Nanobody variants against a PqqD family protein

The target is a PqqD family protein from unclassified Theionarchaea, possibly a single domain of it.

Target sequence: MNVSDTDVFKALTELIVMSEEEDGIYLYNFNTGREYTTNNTGKEILELCGDKTVREIAEIMAERHEGDFDFVLQDVKNFFEMVLEAGFVEKGDTE

Starting nanobody, numbered sequentially along the chain: EVQLVESGGGLVQAGGSLRLSCVASGITIRSRFLAWYRQPPGNERDWVATIGNSFTFYADSVKGRFTVSRDNAKNTLYLQMNSLEPEDTATYYCWDNNNKIWGQGTLVTVSS

Predicted complex (target, then binder):
């Protein structure tokens, strides 16, 4: 599934558990039984989603981490592709 | 032409460690969406770990024991496997999600 710069993602809060850990976040989906753990970078992306586009998240993270925007943007897109496929987020409306 | 070649598999006793390598050619791995999968004997290929440029994901069954990493200068993806258990016995494959390419696999056997 393609992830676009203008997509907004939100966590499937009624279907998942998100539990903070010292070095990241634990994710569990009640319907699929999938259990994933991501590092602090993944945690940060999930904290920023909900009301921001993929591009906006990448802009914020590139600024915070002094990263190259194009590389950060691709990283954020790849991250959302992973968590969308795994059932932890869904595309939201842009309204 | 894109190729991924795994190495580092072998026989190890439970509690031991191995480091797998996946050397890429025909692409630069920097900022690639790369993963390790494993196929236990007689079973389907299971996801193990994924690495982006800065993020990582782990299946819960390997969290804390396995570490995925990359060395961009060597164009190589690694999987450090510690505290190995017999259930970790499988052929391990690296996967380039951007090009949809598998490596040939490397066999890991963990004896009790």
């Amino acid at each position: 599934m393609n992830v676009s710069d203008t997509d907004v993602f939100k966590a499937l809060t009624e279907l998942i558990v998100m539990s903070e850990e010292e070095d990241g976040i634990y994710l569990y989906n009640f319907n699929t039984g999938r259990e994933y753990t991501t590092n602090n970078t993944g945690k940060e992306i999930l904290e920023l989603c909900g009301d921001k586009t993929v591009r906006e998240i990448a802009e914020i993270m590139a600024e915070r981490h002094e990263g190259d925007f194009d590389f950060v943007l691709q990283d954020v897109k790849n991250f959302f592709e992973m968590v969308l496929e795994a059932g932890f987020v869904e595309k939201g409306d842009t309204e | 032409e894109v190729q991924l070649v795994e190495s580092g598999g072998g026989l190890v006793q439970a509690g031991g460690s191995l480091r797998l390598s996946c050397v890429a050619s025909g692409i630069t791995i920097r900022s690639r969406f790369l993963a390790w999968y494993r196929q236990p004997p007689g079973n389907e290929r299971d996801w193990v770990a994924t690495i982006g440029n800065s993020f990582t994901f782990y299946a819960d069954s390997v969290k804390g024991r396995f570490t995925v990493s990359r060395d961009n200068a060597k164009n190589t993806l690694y999987l450090q496997m510690n505290s190995l258990e017999p259930e970790d016995t499988a052929t391990y494959y690296c996967w380039d999600n951007n090009n949809k390419i598998w490596g040939q696999g490397t066999l890991v056997t963990v004896s009790s």

All structures and binding effects described here come from computation, not from measurement.

Variant 1 introduces N53->D/F57->Q into CDR2 of the starting binder, the initial reference, and the outcome is a large predicted loss of binding. In the reference, N53 lies against target D75 and hydrogen-bonds to it through the backbone, while F57 rests on target Y36, T38, F79, M82 and V83. The variant cannot be placed reliably on the target. An acid beside D75 and a polar amide on a mostly hydrophobic patch could each be responsible.

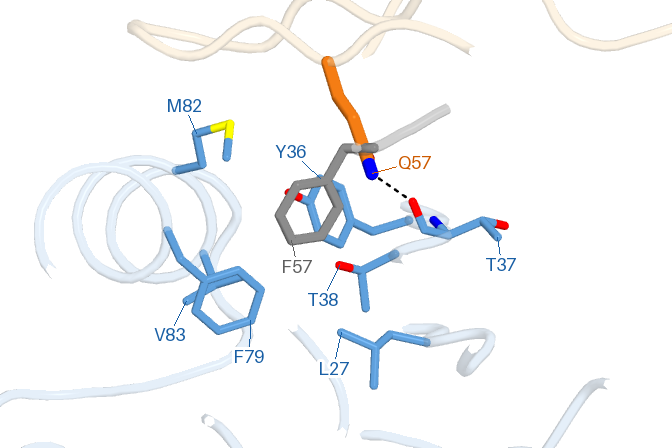
F57->Q beside target Y36, F79, M82 and V83, with the old side chain gray, the new one orange and target residues blue. Dashes in these pictures mark polar contacts in a single prediction; the text goes by what most predictions agree on, which may be fewer bonds.

Variant 2, T56->N in CDR2, produces much looser predicted binding than the reference. Binder T56 forms backbone hydrogen bonds with target T38 and N39, but with asparagine no dependable binding mode emerges. Since asparagine could in principle make the same bonds, the contacts do not explain the loss.

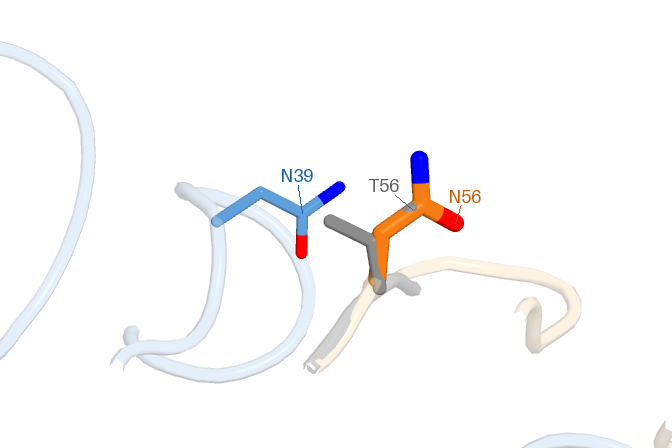
T56->N near target N39, overlaid on the reference pose.

Variant 3 combines F33->L/T56->R, and predicted binding improves. In CDR1, F33 touches target N78 and M82, whereas L33 keeps only N78. R56 preserves the backbone bonds to target T38 and N39. Elsewhere, binder S31 gains a backbone hydrogen bond to target N78, N53 meets target F71, and S54 adds a hydrogen bond to target D75. A smaller residue 33 may let the loops settle closer, although the two mutations are not separated here. This variant becomes the reference.

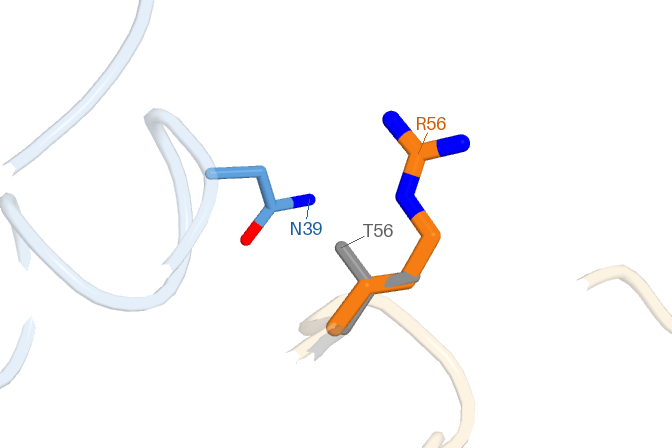
T56->R near target N39.

Variant 4, R30->L/N53->L, is a large predicted regression from the reference. Binder R30, in CDR1, and N53 both lean on target F71, and N53 also contacts target D75. Leucine might seem a good partner for an aromatic ring, yet the modelled complex becomes uncertain. Crowding the D75 carboxylate with a nonpolar group is one possible cause.

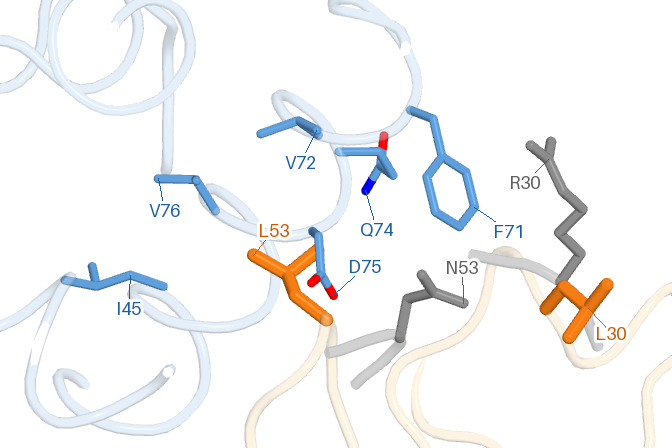
R30->L/N53->L near target F71, Q74 and D75, overlaid on the reference pose.

Carrying L33->Y/S54->G/Y58->I/N97->S, variant 5 is severely impaired in predicted binding. Y33 still touches target N78, and I58 retains the main-chain pairing with target T37. G54 keeps the backbone bonds to target N39, T41 and D75, but loses the serine's packing on T41 and its additional bond to D75. In CDR3, a glancing contact of N97 with target E81 and E85 disappears. The binder's S31 bond to target N78 and N53 contact with target F71 also go. Losing the serine hydroxyl and enlarging residue 33 are both plausible costs.

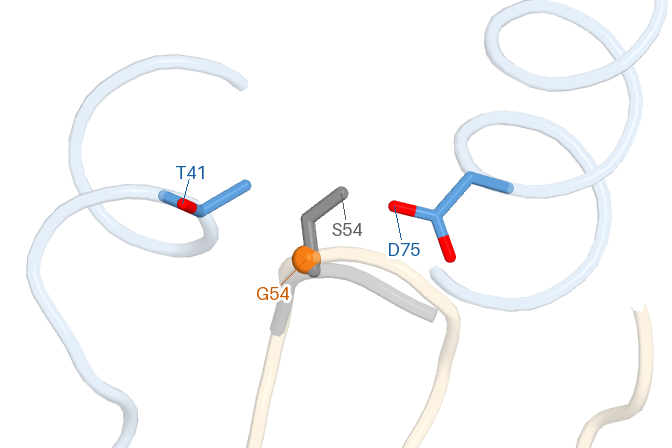
S54->G beside target T41 and D75.

For variant 6, the outcome of L33->F/G52->S is a steep fall in predicted binding. In the reference, L33 sits against target N78 and G52, in CDR2, only grazes target D75. The variant has no well-defined position on the target. Both mutations add volume facing the same target helix and may together hold the binder away from it.

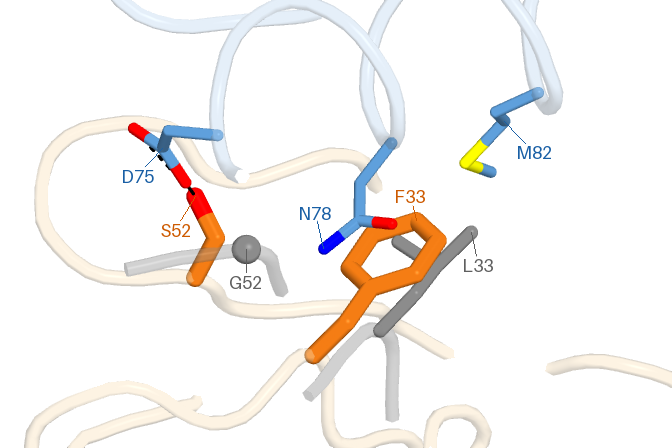
L33->F/G52->S near target D75, N78 and M82.

Variant 7, F57->V, gives looser predicted binding than the reference. Valine still reaches target Y36 and M82 but gives up T38, F79 and V83, and binder S54 loses its additional bond to target D75. Hydrophobic character alone appears insufficient here, since the patch seems to need the reach of the phenyl ring.

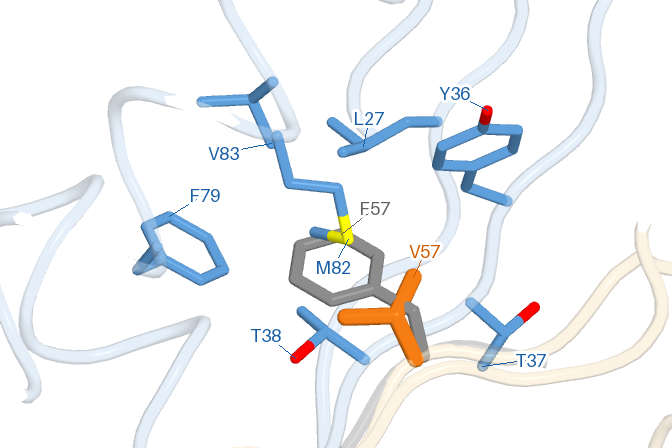
F57->V beside target Y36, T38, F79, M82 and V83.

Variant 8 carries L33->F/R56->V/F57->L/Y58->F, and predicted binding worsens. L57 covers most of the phenylalanine's patch but misses target V83, while F33 regains target M82. V56 and F58 retain the backbone bonds to the target's T37 to N39 stretch, and V56 also packs against N39. Binder N53 gains hydrogen bonds to target D75 and the F71 backbone, but the bonds from S31 to target N78 and from S54 to target D75 are lost. Poorer filling at 57 and more bulk at 33 may outweigh the new contacts.

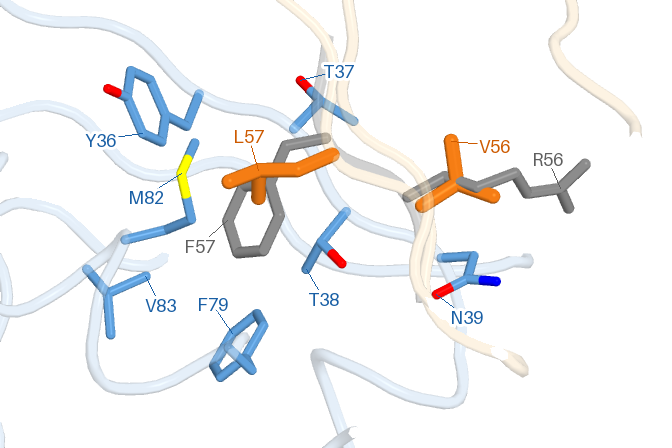
R56->V/F57->L near target Y36, T38, N39, F79, M82 and V83.

Variant 9, L33->F/F57->V, falls far behind the reference in predicted binding. Neither the contact of residue 33 with target N78 nor the hydrophobic packing of residue 57 can be assigned, because the pose is uncertain. F57->V alone is less damaging, which suggests that phenylalanine at 33 is a liability in this background.

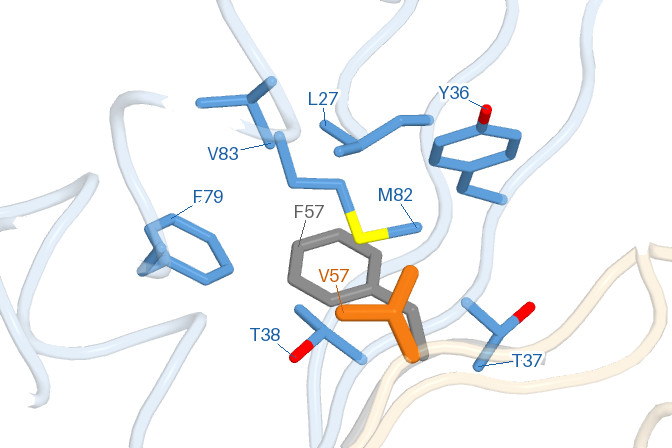
F57->V near target Y36, F79, M82 and V83.

With G52->S alone, variant 10 is impaired in predicted binding. Where glycine scarcely meets target D75, serine hydrogen-bonds to both D75 and N78. The contacts therefore do not account for the decline, although a side chain here might strain the loop or bury polar groups unprofitably. The loss is milder than in variant 6, again pointing to a cost for F33.

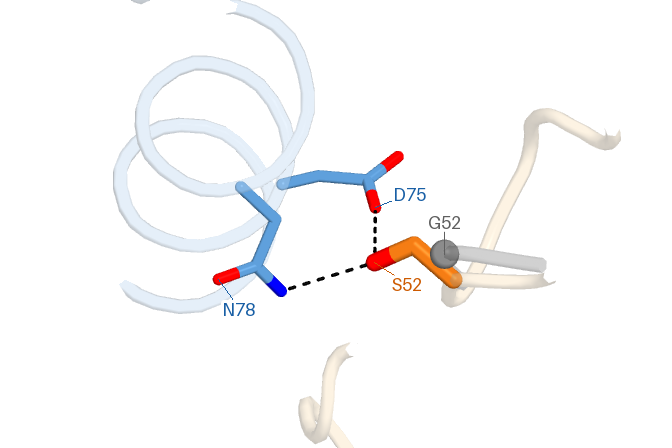
G52->S beside target D75 and N78.

In variant 11, the outcome of R30->L/S31->G/N53->S/F57->P is a large predicted loss of binding, with no reliable model of the complex. Binder R30, S31 and N53 all contact target F71 in the reference, so that edge of the interface changes together with the hydrophobic anchor at 57. Proline lacks the ring's reach and may distort the neighbouring backbone bonds, but no single mutation can be blamed.

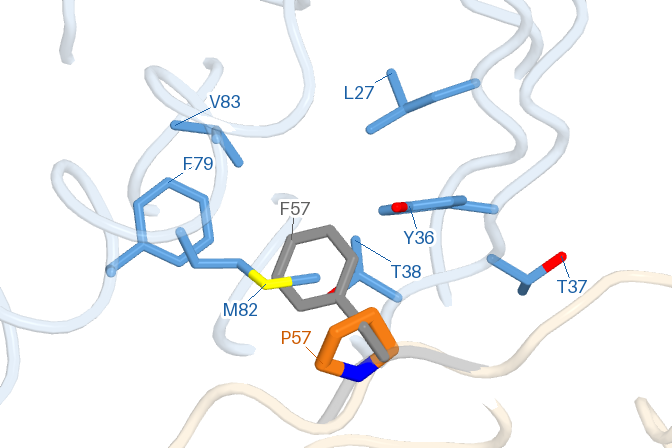
F57->P near target Y36, T38, F79, M82 and V83, overlaid on the reference pose.

Variant 12, N53->L/S54->N/F57->W/N98->D, produces far looser predicted binding, and its placement is unresolved. In the reference, N53 and S54 engage target D75, F57 fills the hydrophobic patch, and N98 in CDR3 hydrogen-bonds to target N78. Larger residues at 54 and 57 may not fit, and D98 brings negative charge toward an already acidic helix.

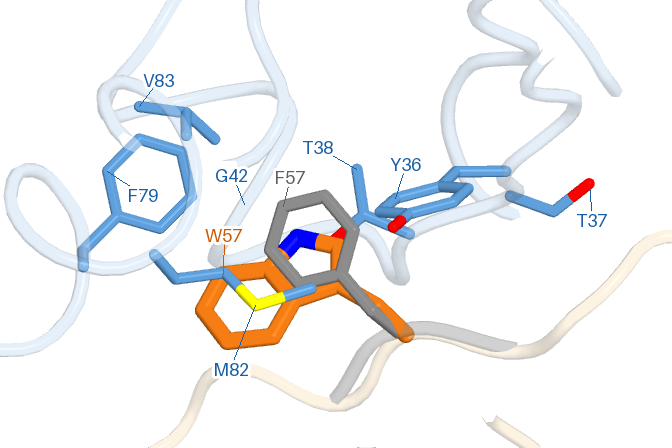
F57->W near target Y36, T38, G42, F79 and M82, overlaid on the reference pose.

Variant 13 introduces S31->G/L33->W/F55->Y/F57->Y, and predicted binding worsens sharply, with no clear binding mode. In the reference, S31 and L33 contact target N78, while F55 in CDR2 lies against target T41, D75, N78 and F79, beside the F57 patch. The tyrosines may bury hydroxyls without partners, and tryptophan may crowd N78. These effects cannot be told apart.

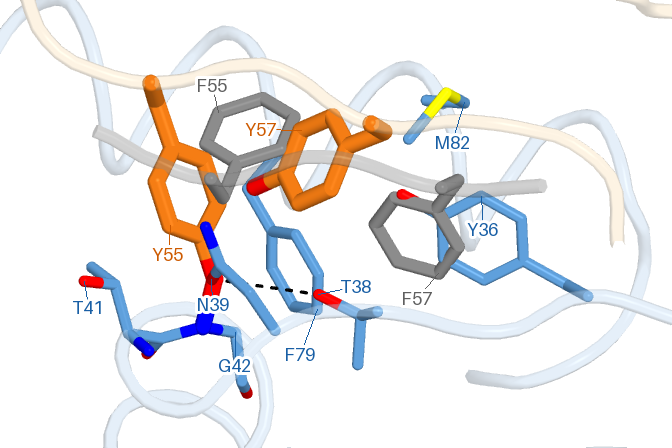
F55->Y/F57->Y near target Y36, T38, T41, F79 and M82.

Variant 14, S31->T/R32->S/N53->G/R56->T, is a predicted improvement on the reference. T31 preserves the packing on target F71 and the backbone bond to target N78, and S32, like the arginine before it, only brushes N78. G53 gives up packing on target F71 and D75 but keeps the backbone bond to D75. T56 restores the starting residue with the same backbone bonds, so arginine is evidently dispensable there. Binder K100 in CDR3 gains a salt bridge to target E85. Glycine may ease the CDR2 turn, but the gain belongs to the set as a whole, which is carried forward as the reference.

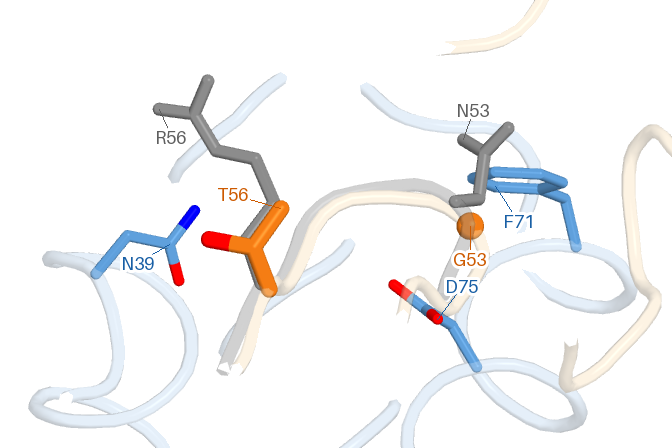
N53->G/R56->T near target N39, F71 and D75.

Carrying L33->A, variant 15 is improved in predicted binding. Leucine contacts target N78 and E81 in the current reference, and alanine retains only N78. Binder S54 packs against target T41 but loses its additional bond to target D75, and the K100 bridge to target E85 is lost. This isolated change supports the inference that a small residue 33 lets the binder seat better against the helix. The variant becomes the reference.

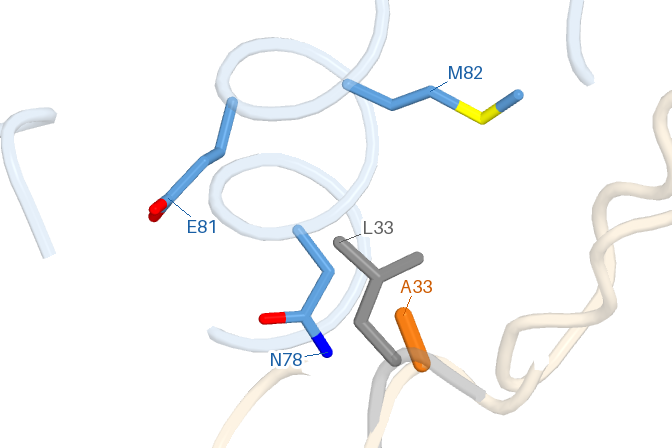
L33->A beside target N78, E81 and M82.

In variant 16, the outcome of F55->S is a large predicted loss of binding. The phenyl ring lies among target T41, D75, N78 and F79, and with serine the complex can no longer be modelled with confidence. A short polar side chain presumably leaves this site unfilled, implicating F55 as an anchor.

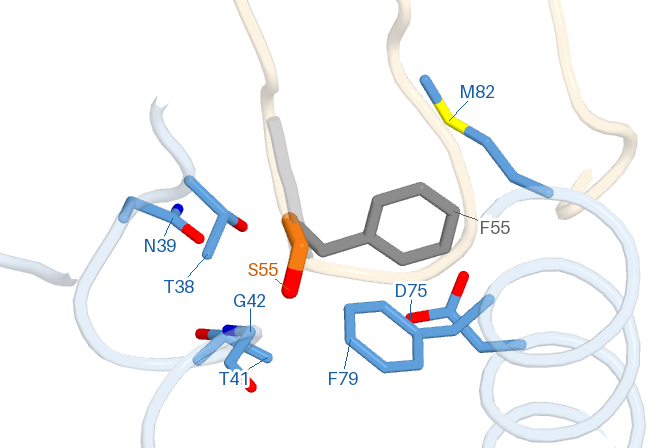
F55->S near target T41, D75 and F79, overlaid on the reference pose.

The best design overall is variant 15, which differs from the start by S31->T/R32->S/F33->A/N53->G. Its interface is modelled with confidence, and its predicted binding is far better than that of the starting nanobody.

Final sequence: EVQLVESGGGLVQAGGSLRLSCVASGITIRTSALAWYRQPPGNERDWVATIGGSFTFYADSVKGRFTVSRDNAKNTLYLQMNSLEPEDTATYYCWDNNNKIWGQGTLVTVSS

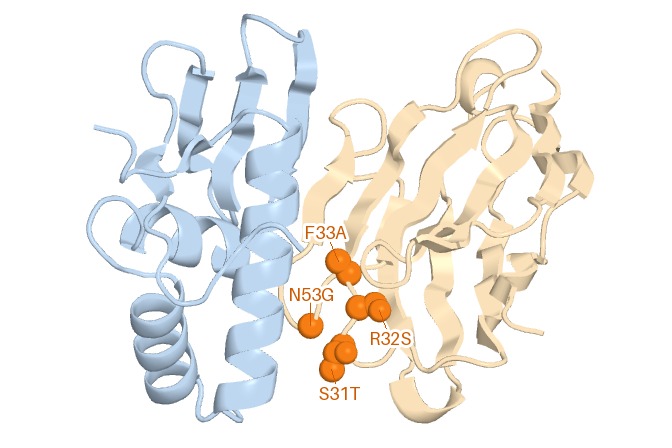
The final complex, with the target pale blue, the binder pale orange and side chains that differ from the start as orange spheres.

The predictions favor a binder anchored by phenylalanines at 55 and 57, the first against target T41, D75 and F79, the second across target Y36, F79, M82 and V83. Binder W47 and T50 add packing on target M82. The backbone of binder residues 53, 54, 56 and 58 bonds to target D75, T41 and T37 to N39, with serine retained at 54 and threonine or arginine accepted at 56. Facing the target helix from F71 to N78, small residues are favored: alanine at 33, glycine at 52 and, as part of a combined change, threonine at 31 and glycine at 53. At the margins, binder N98 bonds to target N78, D60 pairs its backbone with target E35 despite their like charges, and K63 and K100 form salt bridges with target E21 and E81, respectively.

The predictions disfavor shrinking either phenylalanine, placing an aromatic residue at 33, or using serine at 52 or asparagine at 56. Tyrosine at 55 or 57, tryptophan at 57, and leucine or aspartate at 53 are also suspect, although they appear only in combinations. On this target, a close fit around the two rings seems to matter more than additional contacts.